# Designing a nanobody against a DUF1905 protein

Our target is a DUF1905 domain-containing protein from Novosphingobium. The site we are looking at is a surface of beta strands rich in aromatic residues, together with nearby loops and a short stretch of helix.

Here is the target, possibly one domain of the full protein: MSEREEVTFTGKVWIWQARSGEKPMRWFFVSITGAPAAELKLASLGLTAGFGSLAVRATIGTTTWRTSIFPQRETGGWLLPLKAQVRKREKIEEGSQINVSLEI

And here is our starting binder, a nanobody of 117 residues: EVQLVESGGGLVQPGRSLTLSCAASGSLSDDDIVGWYRQAPGKQRELVAAIFPGITNYADSVKGRFTISRDNAKNSIYLQMNSLRPEDTALYYCARADIDDPNRIYWGQGTQVTVSS

Predicted starting complex, target first:
């Protein structure tokens, strides 16, 4: 019996801005904390890849895409980056509250 | 053709410090993932420290003793290693990846750190 691990959470979108260099760059993230983060840590055992990342299928609203989440080891949390295409489809902006489903 | 060249390794006594440096061939962007891995004889390569957009992470075994930093003006990544222990003996690799493809890692050639009396 093969089961996929699924973790759901709600989070607020925030921006990290790259320091000015040749091009200013902005990254949109949602932080994963609390019980969902603990679930993801357990599900990640033996599955993490480059730099401790975990490959996931993410769903927000009607949009599903493949991406990676990145551990924040100090807090036990994770960060999910939000691609521009996803943000456009789902009308996500800084400060948006979003419901996310991650499948591992 | 991304190239990474490590330097600063050597033989040191327990309790001493070393600084590893990594020169990148192209411009480093703040949104690149950069880090240091190490591989001791007979062991798998393990992540030591990494910088992501918004995050710096350390392996539990080095937390409080090692500090990773980057200087984009010099296209360089550093690992300050304090309070070195024999267990830190390993070949240390600089690593870089795109956040969109963290499994495509660009590796340096490695620099040896040996901690022994």
């Amino acid at each position: 019996m093969s089961e996929r691990e699924e973790v759901t959470f709600t989070g607020k979108v925030w921006i990290w801005q790259a320091r000015s260099g040749e091009k200013p760059m902005r990254w949109f993230f949602v932080s994963i904390t609390g019980a969902p983060a603990a679930e993801l840590k357990l599900a990640s055992l033996g599955l993490t890849a480059g730099f401790g990342s975990l490959a996931v299928r993410a769903t927000i609203g009607t949009t599903t895409w493949r991406t990676s989440i990145f551990p924040q080891r100090e807090t036990g949390g994770w960060l999910l980056p939000l691609k521009a295409q996803v943000r456009k489809r789902e009308k996500i902006e800084e400060g948006s509250q979003i419901n996310v489903s991650l499948e591992i | 053709e991304v190239q990474l060249v490590e330097s600063g390794g050597g033989l040191v006594q327990p309790g001493r410090s070393l600084t590893l440096s990594c020169a990148a061939s192209g411009s480093l962007s703040d949104d690149d993932i950069v880090g240091w891995y190490r591989q001791a004889p007979g062991k798998q390569r393990e992540l030591v420290a990494a910088i992501f957009p918004g995050i710096t992470n350390y392996a539990d075994s080095v937390k409080g003793r090692f500090t990773i930093s980057r200087d984009n003006a010099k296209n360089s990544i550093y690992l300050q290693m304090n309070s070195l222990r024999p267990e830190d003996t390993a070949l240390y690799y600089c690593a870089r990846a795109d956040i969109d493809d963290p499994n495509r890692i660009y590796w340096g050639q490695g620099t040896q750190v040996t901690v022994s009396s």

Every structure and binding outcome here is predicted by a model, and none is measured in an assay. Residues are numbered sequentially along each chain, without an antibody numbering scheme.

In the starting model, the nanobody meets the target with all three binding loops, CDR1, CDR2 and CDR3, and with part of its framework. Each design makes one mutation in the best sequence so far, which we call the parent sequence.

## 1. Alanine 97 to tyrosine

As a variant of the parent sequence, alanine 97 to tyrosine is predicted to be a far weaker binder. Ala97 sits in CDR3, with its methyl group against the target's Phe51. With tyrosine there, the model cannot place the binder reliably, perhaps because the large ring has no room.

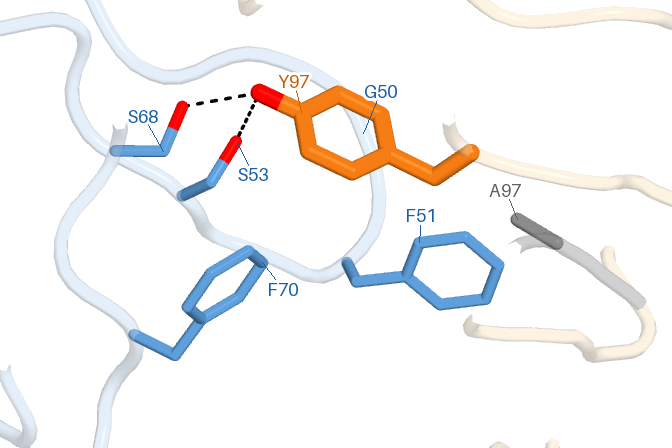
Alanine 97 to tyrosine, with the old side chain in gray, the new one in orange, and target residues including Phe51 and Phe70 in blue. Throughout, dashed lines are the polar contacts of just the one model drawn; the description keeps to bonds found in a majority of the models.

## 2. Alanine 97 to phenylalanine

Consider alanine 97 to phenylalanine. Relative to the parent sequence, predicted affinity is sharply lowered. Where alanine rested on the target's Phe51, we again get no trustworthy complex. Phenylalanine lacks tyrosine's hydroxyl, so the likely problem is the bulk they share.

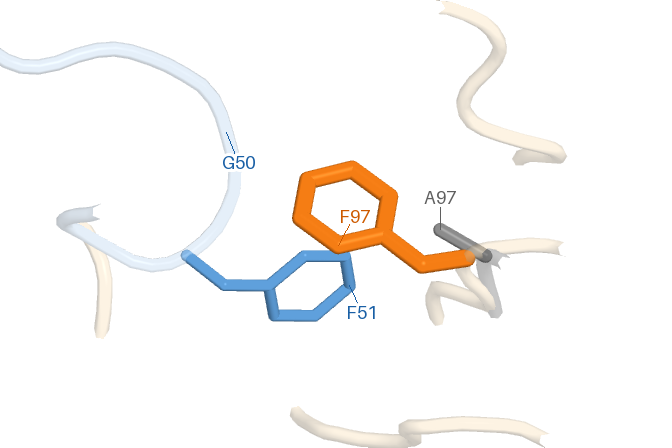
Alanine 97 to phenylalanine, laid onto the parent's pose beside target Gly50 and Phe51.

## 3. Isoleucine 33 to aspartate

The computed effect of isoleucine 33 to aspartate is greatly reduced target engagement. Ile33, in CDR1, lies against the target's Phe51 and Phe70, and the variant finds no dependable binding arrangement. Burying a charge against those nonpolar rings is probably costly.

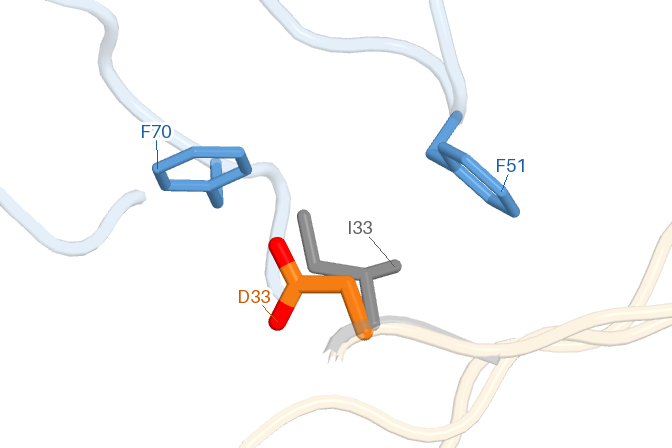
Isoleucine 33 to aspartate, laid onto the parent's pose beside target Phe51 and Phe70.

## 4. Aspartate 30 to arginine

The aspartate 30 to arginine variant is predicted to be a stronger binder than the parent sequence. Asp30, in CDR1, touches the target's Trp16 and Ala18 and hydrogen bonds to the backbone of its Arg19. Arginine reverses the charge but makes no lasting contact, so the contacts don't explain the gain. We carry Arg30 forward.

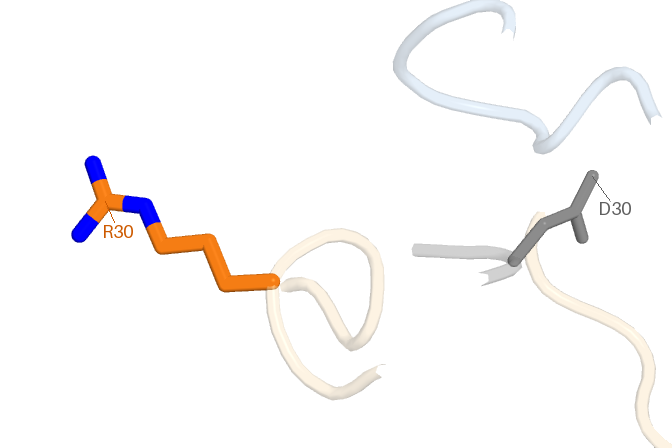
Aspartate 30 to arginine, with the old binder laid onto the new pose and no target residue near enough to draw.

## 5. Asparagine 103 to arginine

If we change asparagine 103 to arginine, affinity is expected to stay about where it is. Asn103, in CDR3, hydrogen bonds to the backbone of target Gly50, whereas arginine only grazes target Ala49. New contacts may compensate: the binder's Pro102 makes a backbone hydrogen bond with Gly50, and its Ala50 meets target Phe51. We keep the parent sequence.

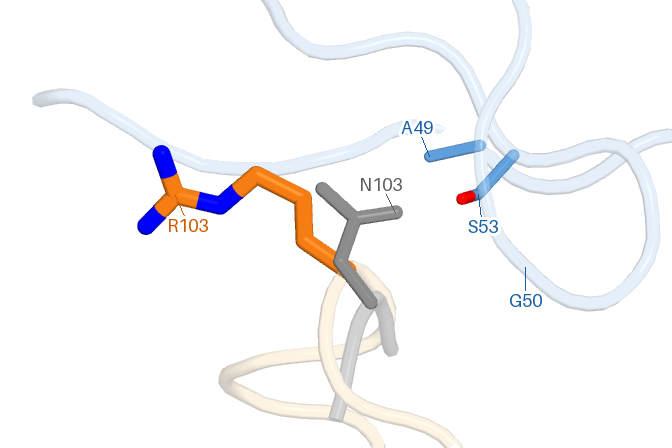
Asparagine 103 to arginine, with target Ala49, Gly50 and Ser53.

## 6. Glycine 35 to methionine

When we examine binding for glycine 35 to methionine, the predicted result is a large loss. Gly35, in CDR1, just brushes the target's Phe51, and with methionine the model settles on no reliable complex. A long side chain here probably takes space that the ring needs.

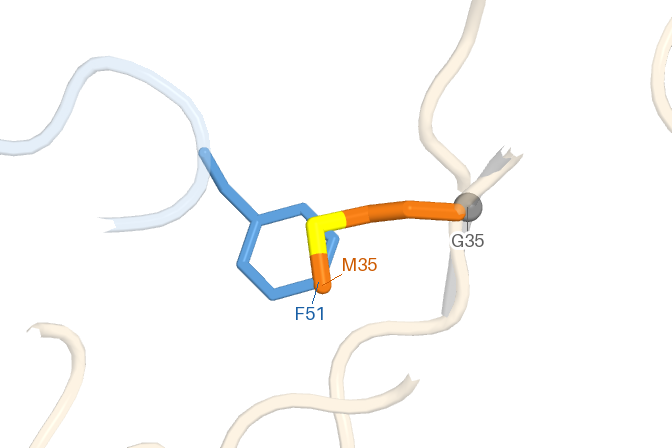
Glycine 35 to methionine, laid onto the parent's pose beside target Phe51.

## 7. Alanine 95 to arginine

Made in the parent sequence, alanine 95 to arginine gives a far weaker predicted binder. Ala95, in CDR3, is another small residue against the target's Phe51. The variant cannot be placed with confidence, and arginine's size and charge could both be responsible.

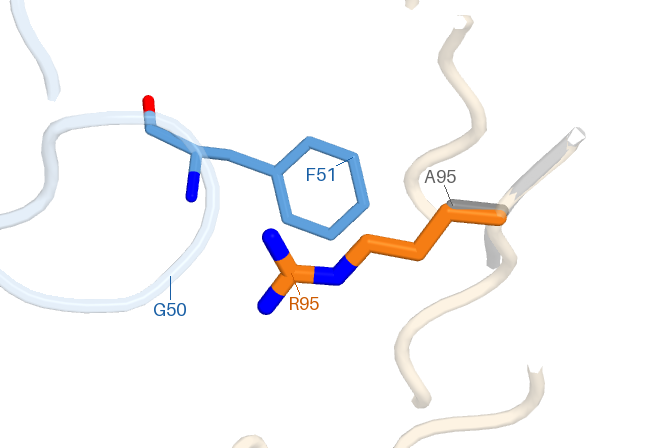
Alanine 95 to arginine, laid onto the parent's pose beside target Gly50 and Phe51.

## 8. Alanine 97 to tyrosine

Consider alanine 97 to tyrosine again, now with Arg30 in the binder. Predicted affinity is steeply lowered. Alanine's contact with target Phe51 once more gives way to an uncertain pose, so the change in CDR1 does not appear to make room for a ring here.

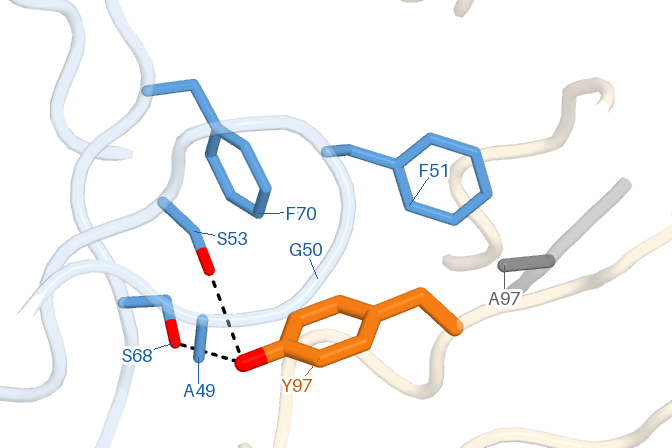
Alanine 97 to tyrosine, with target residues including Phe51, Ser68 and Phe70.

## 9. Asparagine 103 to alanine

With asparagine 103 to alanine, modelled target engagement is comparable to that of the parent sequence, which we keep. Alanine gives up the side-chain hydrogen bond and only skims target Ala49 and Gly50. The binder's Pro102 again bonds to Gly50, and its Ala50 reaches target Phe51, while its Ile105 leaves that ring and its Pro53 leaves target Phe29. The asparagine's bond looks dispensable.

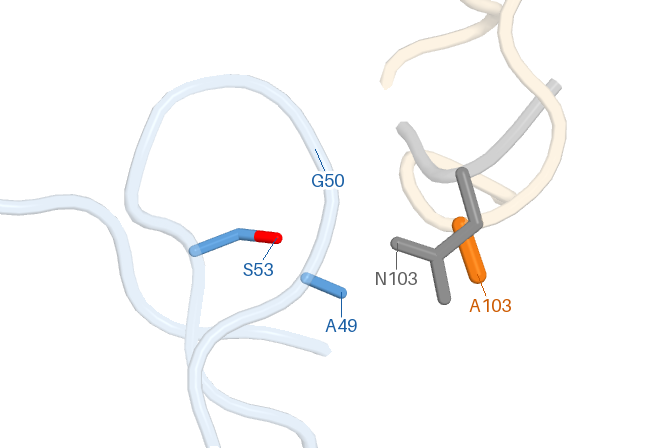
Asparagine 103 to alanine, with target Ala49, Gly50 and Ser53.

## 10. Glycine 54 to arginine

The glycine 54 to arginine variant is computed to be a weaker binder than the parent sequence. Gly54, in CDR2, scarcely reaches target Trp16, while arginine lies against both Trp14 and Trp16. The binder's Ile99 also gains target Phe29, and its Phe52 loses target Phe51. These contacts don't clearly explain the loss; the loop may need glycine's flexibility.

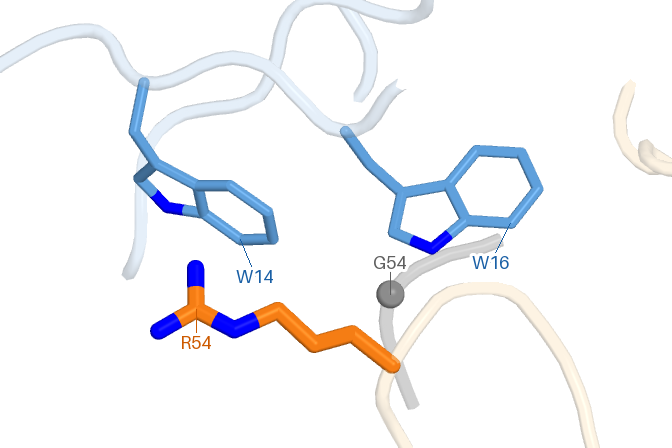
Glycine 54 to arginine, with target Trp14 and Trp16.

## 11. Asparagine 103 to aspartate

If we mutate asparagine 103 to aspartate, predicted affinity holds roughly steady. Aspartate has nearly the same shape and still hydrogen bonds to the backbone of target Gly50. This position apparently tolerates either charge. The parent sequence stays as it is.

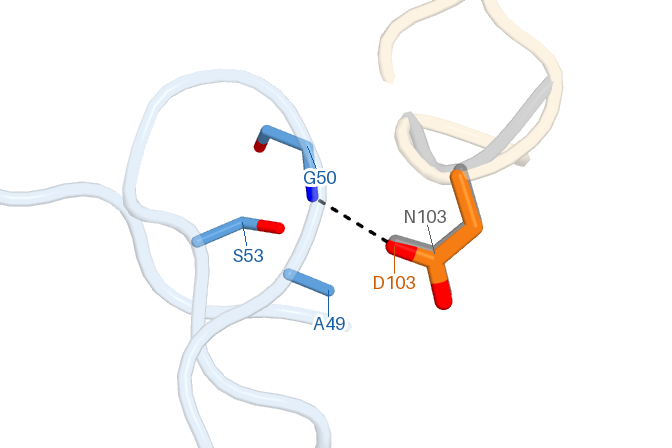
Asparagine 103 to aspartate, with target Ala49, Gly50 and Ser53.

## 12. Alanine 95 to valine

For alanine 95 to valine, the computed result is a loss of binding relative to the parent sequence. Valine still touches target Phe51, and the binder's Ala50 joins it there. The loss is milder than with arginine, but it suggests that even a small branched side chain crowds the ring.

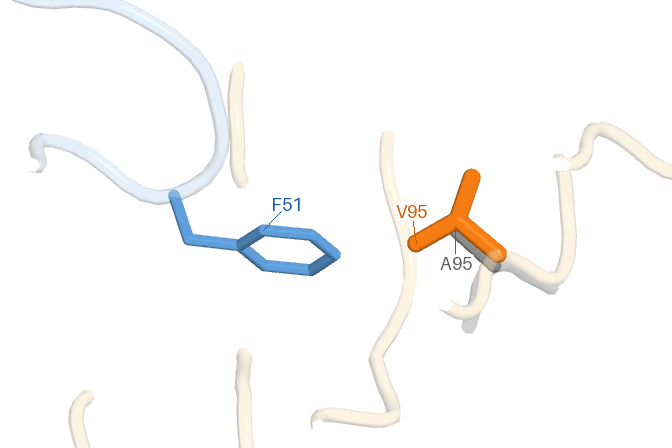
Alanine 95 to valine, with target Phe51.

## 13. Asparagine 57 to aspartate

As a variant of the parent sequence, asparagine 57 to aspartate is modelled as a far weaker binder. Asn57, in CDR2, hydrogen bonds to the backbones of target Pro71 and Arg73. Aspartate keeps the Arg73 contacts and adds a salt bridge there, but loses the Pro71 bond. Its side chain cannot donate a hydrogen bond, which may cost more than the charge pair returns.

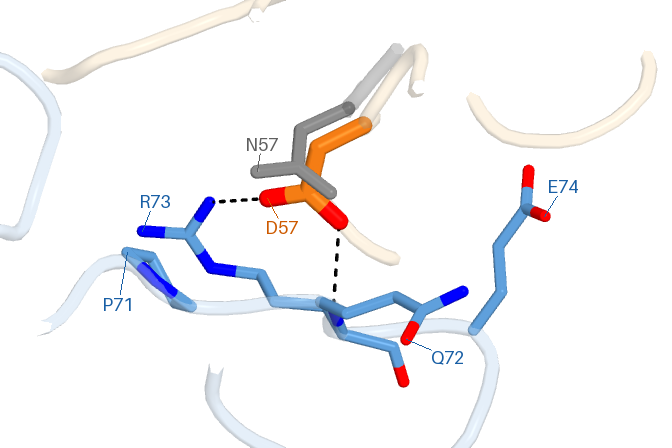
Asparagine 57 to aspartate, with target Pro71, Gln72, Arg73 and Glu74.

## 14. Proline 102 to methionine

Now take proline 102 to methionine. Predicted affinity is lowered. Pro102, in CDR3, rests on target Ser53 and Phe70. Methionine keeps both, reaches target Gly50 and Phe51, and makes a backbone hydrogen bond with Gly50. Among other shifts, however, the binder's Asn103 loses its bond to Gly50 and its Ile105 comes off Phe51. Proline's rigidity may hold this loop in shape.

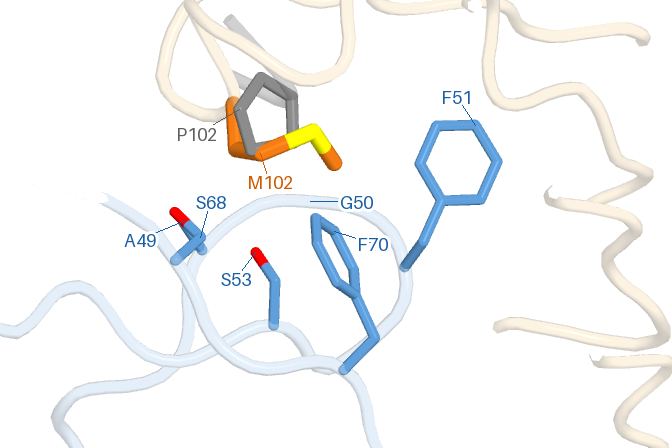
Proline 102 to methionine, with target residues including Gly50, Phe51, Ser53 and Phe70.

## 15. Isoleucine 55 to valine

Isoleucine 55 to valine leaves computed target engagement about the same. This CDR2 residue touches target Gln72 and Leu79 either way, and the binder's Ile99 picks up target Phe29. Isoleucine's extra carbon seems to add little, and we keep the parent sequence.

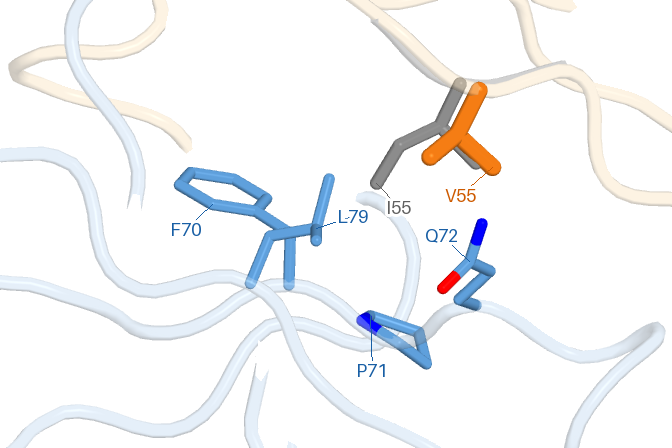
Isoleucine 55 to valine, with target Phe70, Pro71, Gln72 and Leu79.

## 16. Isoleucine 33 to methionine

The isoleucine 33 to methionine variant is predicted to bind much like the parent sequence, and is not carried forward. Methionine keeps the contacts with target Phe51 and Phe70, though the binder's Tyr37, Phe52 and Ala95 stop packing against Phe51 while its Ala50 starts. Set beside the aspartate design, this suggests that nonpolar character matters more here than exact shape.

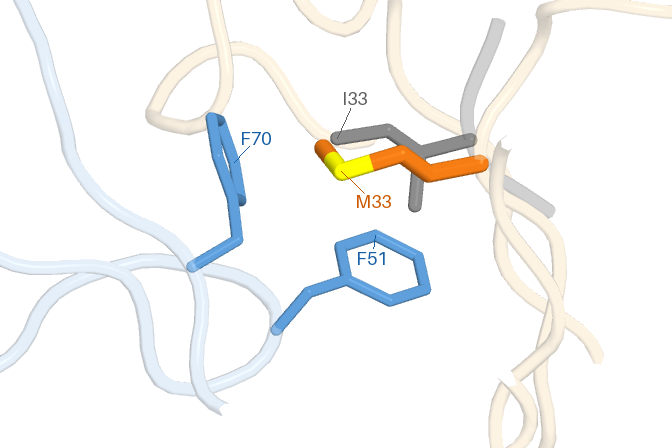
Isoleucine 33 to methionine, with target Phe51 and Phe70.

## 17. Isoleucine 55 to tyrosine

If we change isoleucine 55 to tyrosine, affinity is expected to increase. The side chain trades target Gln72 and Leu79 for Phe70 and Pro71, and hydrogen bonds to the Pro71 backbone as the binder's Asn57 lets go of it. The binder's Arg30 now lies against target Trp27, with hydrogen bonds to it and to the backbone of target Arg26. A ring that both packs and bonds plausibly helps, as may the shift in CDR1. Tyr55 joins Arg30 in the parent sequence.

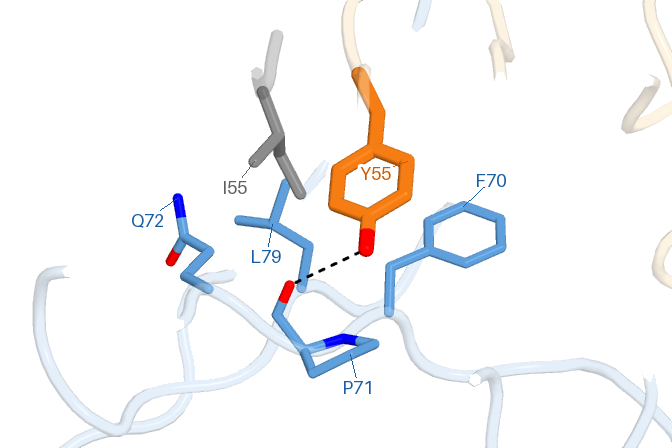
Isoleucine 55 to tyrosine, with target Phe70, Pro71, Gln72 and Leu79.

## 18. Aspartate 100 to phenylalanine

When we examine binding for aspartate 100 to phenylalanine, the predicted result is a gain over the parent sequence. Asp100, in CDR3, forms a salt bridge with target Lys83. Phenylalanine gives that up and lies across target Pro81, Leu82 and Lys83, and this nonpolar packing is probably worth more. Contacts also shift in CDR2, where Tyr55 gains target Leu79 while Phe52 and Pro53 lose some partners. We keep this mutation.

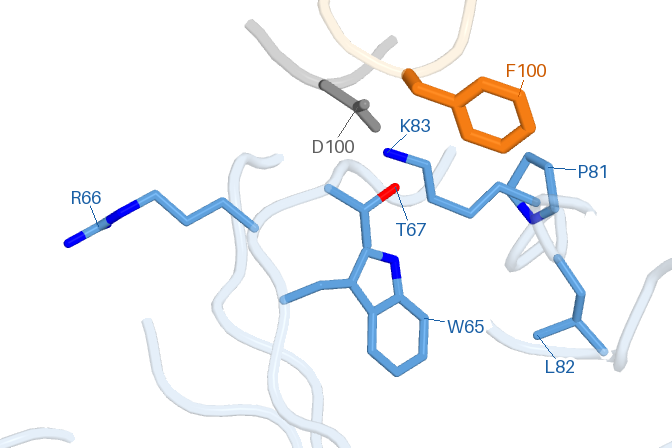
Aspartate 100 to phenylalanine, with target residues including Pro81, Leu82 and Lys83.

## What this target wants from a binder

The best design combines aspartate 30 to arginine, isoleucine 55 to tyrosine and aspartate 100 to phenylalanine. Its interface is modelled with confidence, and it is predicted to bind far better than the starting nanobody.

Here is its sequence: EVQLVESGGGLVQPGRSLTLSCAASGSLSRDDIVGWYRQAPGKQRELVAAIFPGYTNYADSVKGRFTISRDNAKNSIYLQMNSLRPEDTALYYCARADIFDPNRIYWGQGTQVTVSS

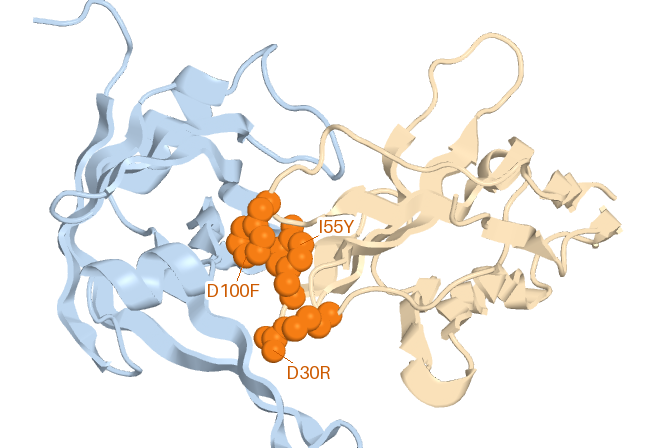
The whole final complex, with the target in pale blue, the binder in pale orange, and the side chains that differ from the start as orange spheres.

Above all, the predictions favor a snug, largely nonpolar pocket for the target's Phe51, lined by the binder's Ile33, Tyr37, Leu47, Ala95, Ala97 and Ile105. They favor glycine at binder position 35, alanine at 95 and 97, and a hydrophobic side chain such as isoleucine or methionine at 33. Next to that pocket, the binder's Ile33, Tyr55, Ile99 and Pro102 cover target Phe70.

Around this core, they favor tyrosine at 55 to bond with the backbone of target Pro71, phenylalanine at 100 to cover target Pro81 through Lys83, and arginine at 30, which ends up against target Met25 and Trp27. Binder position 103 tolerates every replacement tried.

They advise against bulk or charge in the pocket, aspartate at 57, arginine in place of the binder's Gly54, and methionine in place of its Pro102. Those last three mutations all add contacts yet lower predicted affinity, so judge each new contact together with what the old side chain may have been providing.